Interviewer: The target is the ATP-dependent Clp protease proteolytic subunit.

Target sequence: MSDEGRPLVLRKRIAEDLLAQRIMLLDTPLDDEIGALLCAQLVLLSAEDPTADISFWINSPGGSVPAMLAIADTMRLVPNDVSTVVMGMAYSAGQFLLCCGTEGKRYALPHAKVLLHQGSAGIGGNAVDIELQAGDLRHMRDTVLGIIAERTGQTVERVFEDSLRDHMFTAEEARDYGFIDEVITDLGQIRPSPRRRTGLQHHHTPAGGER

Starting minibinder sequence: GKKMKILKFNVKDLDELIKFAIELAKKYSDEDSIKINIFFDDSDDDYYESYDDGGYGDSKITIKIEYDDDEELEEKVEELVELIEKLYESLFLP

This is the structural model for those sequences.
Amino acid sequence: MSDEGRPLVLRKRIAEDLLAQRIMLLDTPLDDEIGALLCAQLVLLSAEDPTADISFWINSPGGSVPAMLAIADTMRLVPNDVSTVVMGMAYSAGQFLLCCGTEGKRYALPHAKVLLHQGSAGIGGNAVDIELQAGDLRHMRDTVLGIIAERTGQTVERVFEDSLRDHMFTAEEARDYGFIDEVITDLGQIRPSPRRRTGLQHHHTPAGGER
Amino acid sequence: GKKMKILKFNVKDLDELIKFAIELAKKYSDEDSIKINIFFDDSDDDYYESYDDGGYGDSKITIKIEYDDDEELEEKVEELVELIEKLYESLFLP
């Protein structure tokens, strides 16, 4: 194993430790494999505790729209609140997932950036393939704009117009636009409480000494 | 082997890719040995800064036509290139 394998093992361990604390992480471009993993993590965390918050940390340039929509659907499917936090960048699909967090629990660190833009797309094949893919692309684009408008409180027309100019939002601008609810500096606002492991869990954090 | 033609056109937005693709599908007579890929790319060199409205002007469709190196296919690809150019002009230019 070359030295390249050591950072991969460490990164995997950190992600596992975060997940044990009910923290999901998107820190790469989003592809279908990562998308399926994040959907599965949402379901598993919900099965472990259907009432405790799930925290979704985002530092991503974006990626696959189908994966993005699947994650957003799964975030709505689970009964848990799913908080979102941008740390660094939430661009394109990352911006989408950021604003899809539970209302009131969507956060940005002070120097984070949020980007709304049209993105990239490709279609190909024979004439039938091209026609079908163009229809699918239109539907996806309309769905994406509609959800962003709903989650931000902006009109669909406003979101469309703003996407044409590749607008880069500061954390405060993202709050004012409706992508997030609060710019934060306190870790306690974004880490799920250890007490979420009490009650129906076999593992229990002692709390007796302070009553 | 394999040959490729690449055509690039400026477009306003993703809707123009979609319109172009639908109209191309209506007019194109399929050829099994010719593969067409159409890409929309809204990236510019530095869209993180957005210093001008070049993001609109930098939006492009790129059409890649891949085919076998064959004289009969070369003629069909030339016809396809002409179709694509005329279609773009018809849809997006005055």

Designer: Every structure and outcome here is a computed prediction, and none is measured in an experiment.

Interviewer: The first round pairs Ala25→Tyr, in the binder's first helix, with Tyr48→Glu, in a loop. What happens?

Designer: The pair ranks far lower than the starting design, our reference. Ala25 sits against the target's Ala127 and Glu131, while Tyr48 only grazes the target's Tyr91 and Met168. The variant has no reliable placement on the target. A ring may not fit where a methyl group does, but the two edits can't be judged separately here.

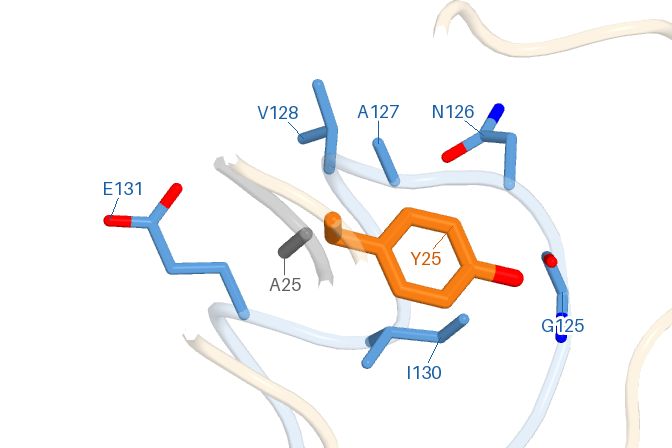
Ala25→Tyr, overlaid on the earlier pose near target Ala127, Ile130 and Glu131, with the old side chain gray, the new one orange and target residues blue. Throughout, dashed lines are the polar contacts of just the one model drawn; a bond that most other predictions lack is treated as absent in the text.

Interviewer: What about Ile18→Pro, in the same helix?

Designer: It is expected to hurt badly. Ile18 rests on the target's Ala134, Leu137 and Arg138, and with proline the binding geometry becomes uncertain. Proline lacks the backbone NH that a helix uses for hydrogen bonding, so it probably distorts the helix as well as removing a hydrophobic contact.

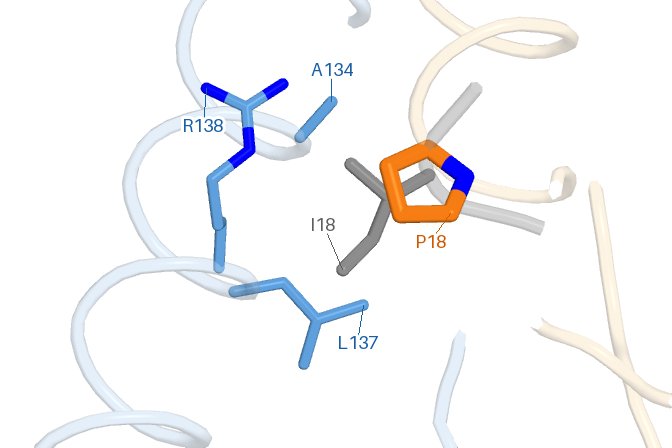
Ile18→Pro, overlaid on the earlier pose beside target Ala134, Leu137 and Arg138.

Interviewer: And Tyr47→His, in a binder loop?

Designer: That is predicted to be harmless, though no gain. Tyr47 lies against the target's Leu115 and His117, whereas histidine makes no lasting contact. Those contacts seem dispensable, and the reference stays.

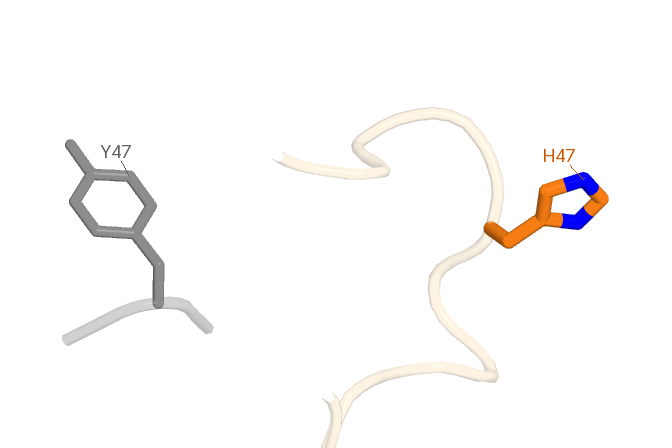
Tyr47→His, with the old binder overlaid on the new pose and no target residue near enough to draw.

Interviewer: How does Phe40→Tyr fare, on the binder's second strand?

Designer: It ranks about level, so the reference keeps phenylalanine. The ring trades contact with the target's Gln118 for Gly119, and the backbone hydrogen bond to Ala121 persists. There appears to be room for a hydroxyl, but no reward for it.

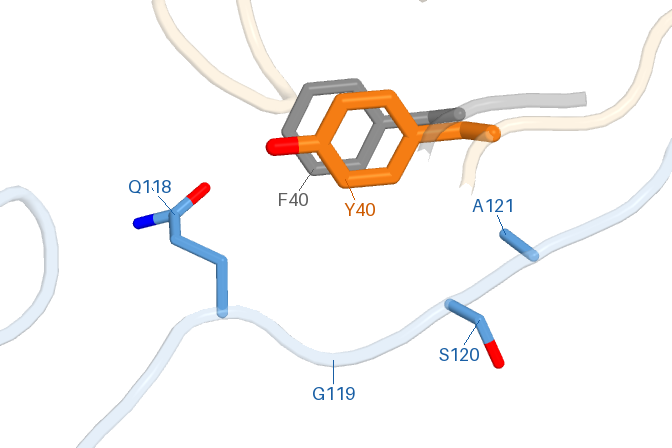
Phe40→Tyr beside target Gln118, Gly119 and Ala121.

Interviewer: On that same strand, what does Ile38→Lys do?

Designer: The modelled interface deteriorates sharply. Ile38 meets the target's Ile123 through both a backbone hydrogen bond and its side chain, while the lysine variant finds no dependable pose. Isoleucine is hydrophobic and its branched shape favors strands; a flexible, charged side chain probably supports this pairing poorly.

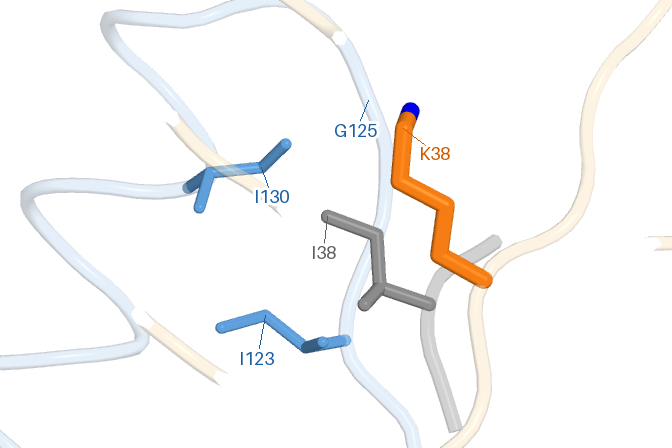
Ile38→Lys near target Ile123, Gly125 and Ile130.

Interviewer: Next come two binder loop edits together, Lys12→Ile and Asp30→Tyr.

Designer: Together they are predicted to be harmful. Lys12 has no regular partner, and isoleucine only brushes the target's Gln118 and Leu164. Asp30 touches the target's Asn126 and Ala127 and hydrogen bonds to the Ala127 backbone; tyrosine merely leans on Ala127. The lost bond is a plausible cause, though neither edit is tested alone.

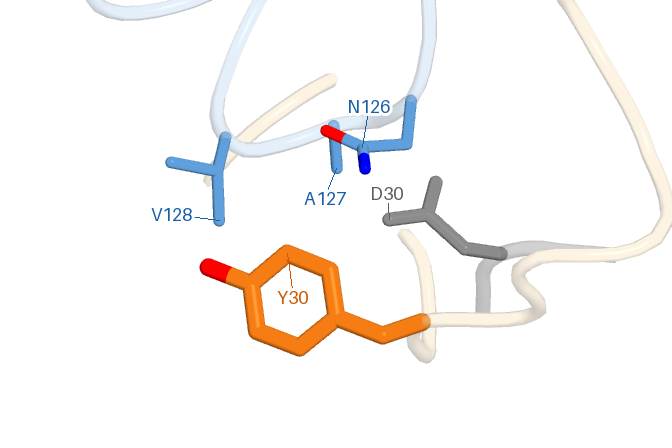
Asp30→Tyr beside target Asn126, Ala127 and Val128.

Interviewer: Back in the first helix, what about Leu14→His?

Designer: The modelled interaction gets weaker. Both residues make a backbone hydrogen bond to the target's Gln118. But leucine lies against Leu137 and Arg141, while histidine turns to Gln118, Gly119 and Ala121, bonding to the Gly119 backbone. The binder's Leu17 picks up the target's Leu137, and its Ile38 loses side-chain contact with Ile123. I infer that the new polar bond doesn't repay the hydrophobic contact given up at position 14.

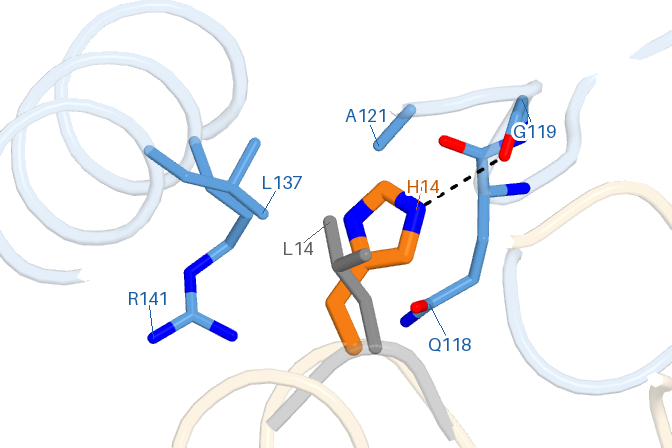
Leu14→His among target Gln118, Gly119, Ala121, Leu137 and Arg141.

Interviewer: And Ala25→Ile, on its own?

Designer: It ranks lower. Isoleucine keeps alanine's contacts with the target's Ala127 and Glu131 and adds Ile130, but the binder's Ile38 slips away from the Ile123 side chain. Extra bulk may wedge the helix outward, which would also fit the earlier round with tyrosine here.

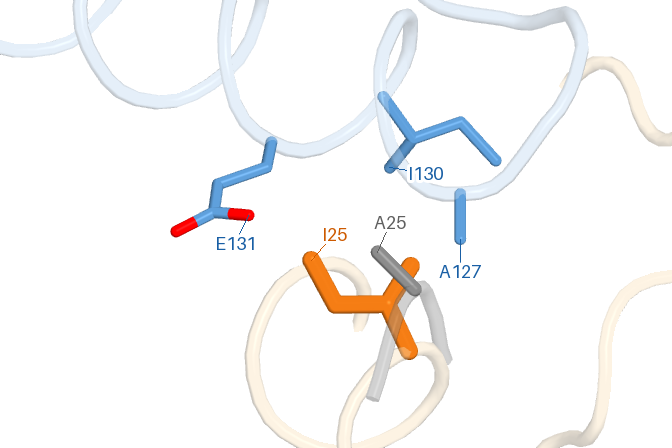
Ala25→Ile against target Ala127, Ile130 and Glu131.

Interviewer: What does Asp13→Asn do, in the loop just before that helix?

Designer: It is expected neither to help nor to hurt. Either side chain touches the target's Leu164, so the charge seems unimportant, and Asp13 stays. The binder's Ile38 again loses its side-chain contact with Ile123, which suggests that this loss alone doesn't explain the previous two results.

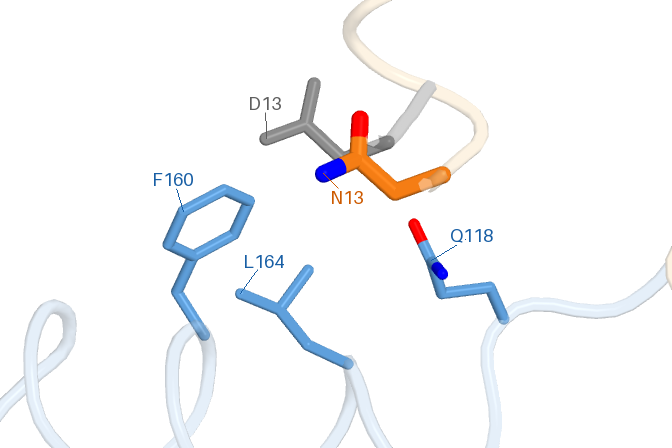
Asp13→Asn near target Gln118, Phe160 and Leu164.

Interviewer: And the same swap within the helix, Asp15→Asn?

Designer: The modelled interaction holds steady, and the reference is unchanged. Asp15 forms a salt bridge with the target's Arg141. Asparagine hydrogen bonds to that arginine instead, and rests against it and Phe160. A neutral partner apparently serves as well as a charged one.

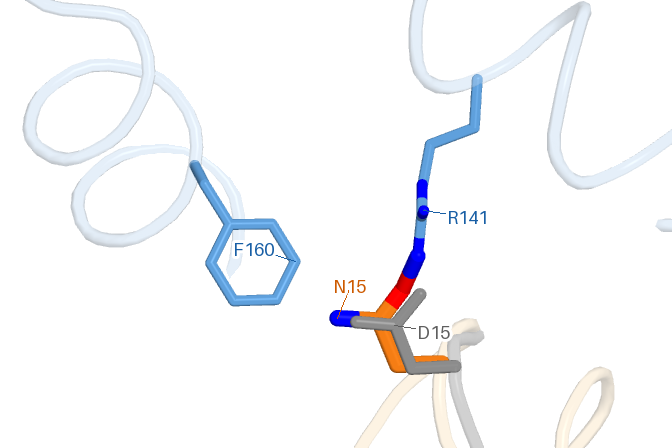
Asp15→Asn beside target Arg141 and Phe160.

Interviewer: How about Tyr48→Leu, in the binder's loop?

Designer: It ranks much the same and isn't kept. Tyrosine's faint contact with the target's Tyr91 and Met168 disappears at no evident cost. That makes Ala25→Tyr the likelier culprit in the first round, although leucine can't tell us how a charged glutamate behaves here.

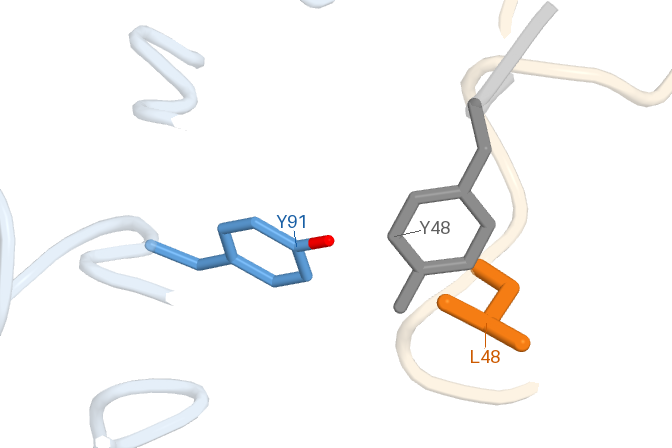
Tyr48→Leu near target Tyr91, with the old binder overlaid on the new pose.

Interviewer: What happens when Leu14→Met is combined with Tyr47→Leu?

Designer: The modelled interface improves, and both edits enter the reference. Met14 keeps leucine's backbone bond to the target's Gln118 and its contacts with Leu137 and Arg141. Leu47 gives up tyrosine's contacts with Leu115 and His117, and the binder's Ile38 loses side-chain contact with Ile123. These contacts don't explain the gain. Flexible, nonpolar methionine may settle in more comfortably, but neither edit can take the credit alone.

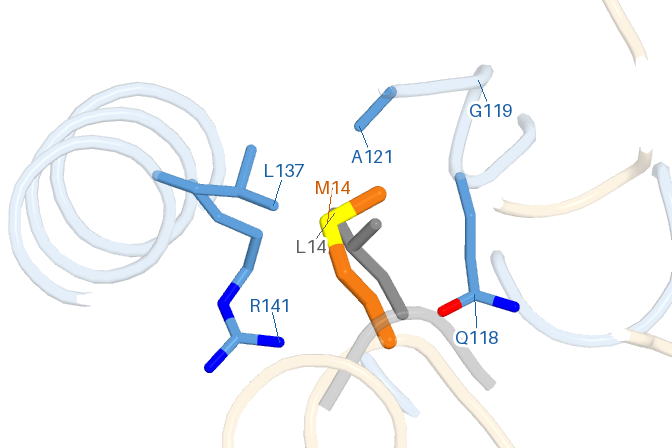
Leu14→Met among target Gln118, Leu137 and Arg141.

Interviewer: From that reference, what does Ile38→Ser do?

Designer: The modelled interaction gets much weaker. The backbone bond to the target's Ile123 survives, but the binder shifts. Its Asp30 loses the bond to Ala127, its Ala25 leaves Glu131, and its Asp13 moves from Phe160 to Leu164. New contacts, Ile22 with the target's Glu131 and Phe40 with Ser120, don't compensate. Since serine and lysine both fare badly, I suspect isoleucine holds the strand and the binder's fold in shape, even when its side chain isn't touching the target.

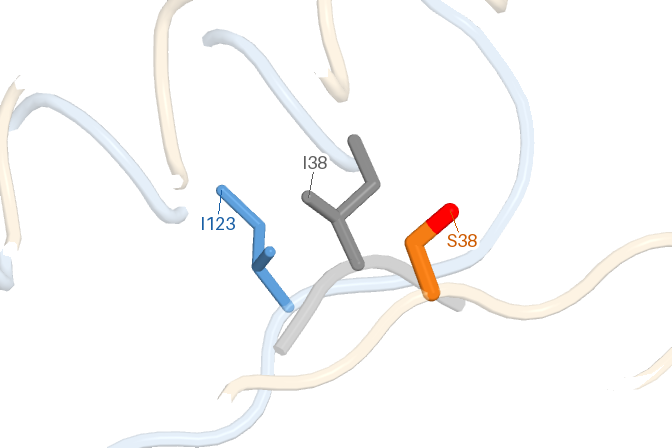
Ile38→Ser beside target Ile123.

Interviewer: What about Ile22→Phe, in the first helix?

Designer: This is predicted to be helpful, and it joins the reference. Isoleucine reaches only the target's Ala134, while phenylalanine spreads across Glu131, Ala134, Gly135 and Arg138. Alanine and glycine leave a shallow patch on a helix, which a flat ring plausibly covers well. Meanwhile the binder's Leu17 gains contact with Leu137, and its Ala25 loses Ala127.

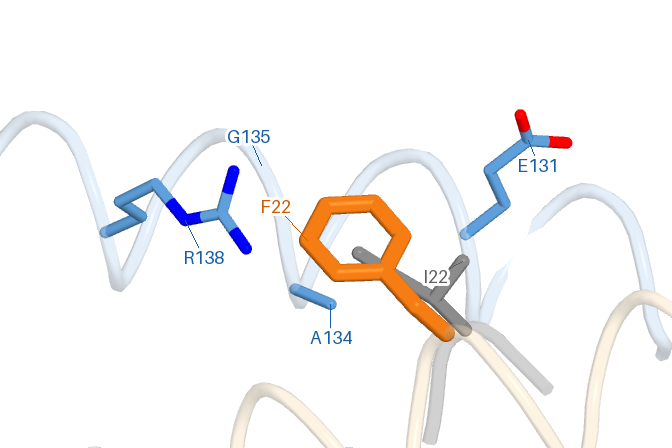
Ile22→Phe against target Glu131, Ala134, Gly135 and Arg138.

Interviewer: And Asp15→Tyr?

Designer: The design ranks higher and becomes the reference. In the previous one, Asp15 has its salt bridge to the target's Arg141 and touches Phe160. Tyrosine lies against Arg141, Leu145 and Phe160 and hydrogen bonds to Asp142, while the binder's Ala25 regains Ala127. Asparagine already suggests the charge is expendable. Tyrosine probably goes further because its ring covers nonpolar surface while its hydroxyl finds a polar partner.

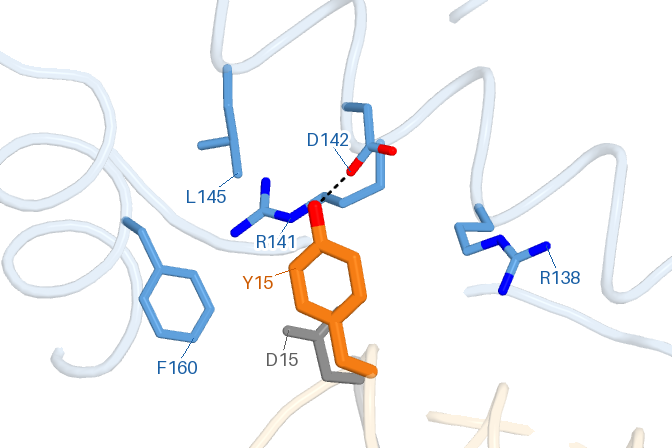
Asp15→Tyr among target Arg141, Asp142, Leu145 and Phe160.

Interviewer: Returning to the second strand, how does Phe40→Asp fare?

Designer: It is expected to hurt, so Phe40 stays. Aspartate keeps the backbone pairing with the target's Ala121, adds another bond to that backbone and touches Ser120, but abandons Gln118. The binder's Ser59 also loses its hydrogen bond to Gln118, and its Ala25 leaves Ile130. The binder's Asp42 is no longer close to the target's like-charged Asp166, yet that relief isn't enough. With tyrosine tolerated and aspartate not, the position seems to want a ring.

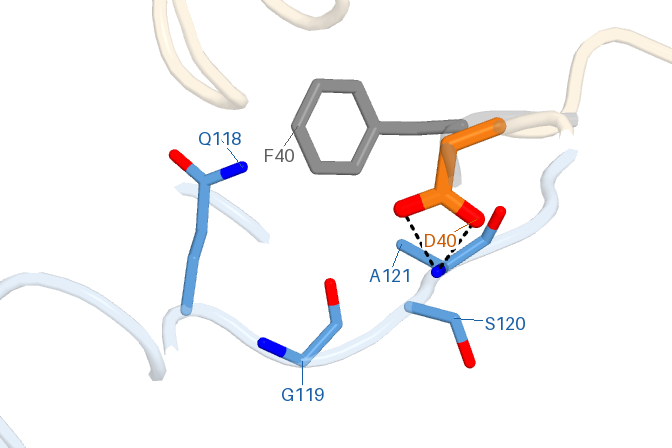
Phe40→Asp beside target Gln118, Ser120 and Ala121.

Interviewer: Which design comes out best overall?

Designer: The one carrying Leu14→Met, Asp15→Tyr, Ile22→Phe and Tyr47→Leu. It ranks far higher than the start, and its interface is predicted with confidence.

Final sequence: GKKMKILKFNVKDMYELIKFAFELAKKYSDEDSIKINIFFDDSDDDLYESYDDGGYGDSKITIKIEYDDDEELEEKVEELVELIEKLYESLFLP

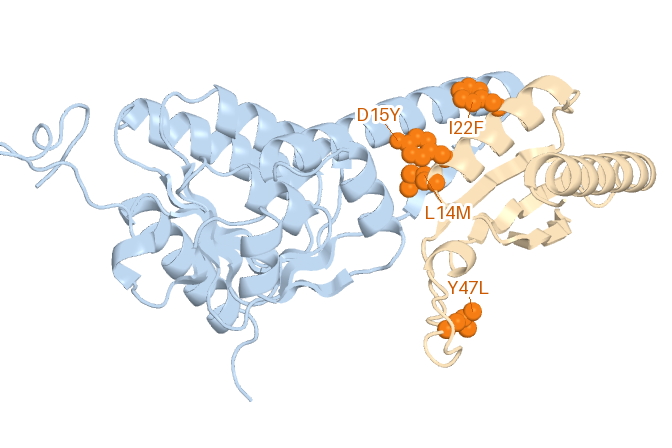
The whole final complex, with the target pale blue, the binder pale orange and the side chains that differ from the start as orange spheres.

Interviewer: So what does this target want from a binder?

Designer: The predictions favor a strand and a helix working together. The binder's Ile36, Ile38 and Phe40 pair through their backbones with the target's Gly125, Ile123 and Ala121. Position 38 does best with isoleucine and position 40 with an aromatic ring. Nearby, the favored designs keep Asp30 bonded to the target's Ala127 backbone.

On the binder's helix, the predictions favor methionine or leucine at 14 and isoleucine at 18, against the target's Leu137 and neighboring arginines. Rings suit two sites: tyrosine at 15, by the target's Arg141, Asp142, Leu145 and Phe160, and phenylalanine at 22, over its Ala134 and Gly135. Position 25 is best left small, while binder loop positions 13, 47 and 48 tolerate some change.

They argue against proline at 18, bulk at 25, and polar or charged replacements for the hydrophobic side chains at 14, 38 and 40, even where the replacement gains a hydrogen bond.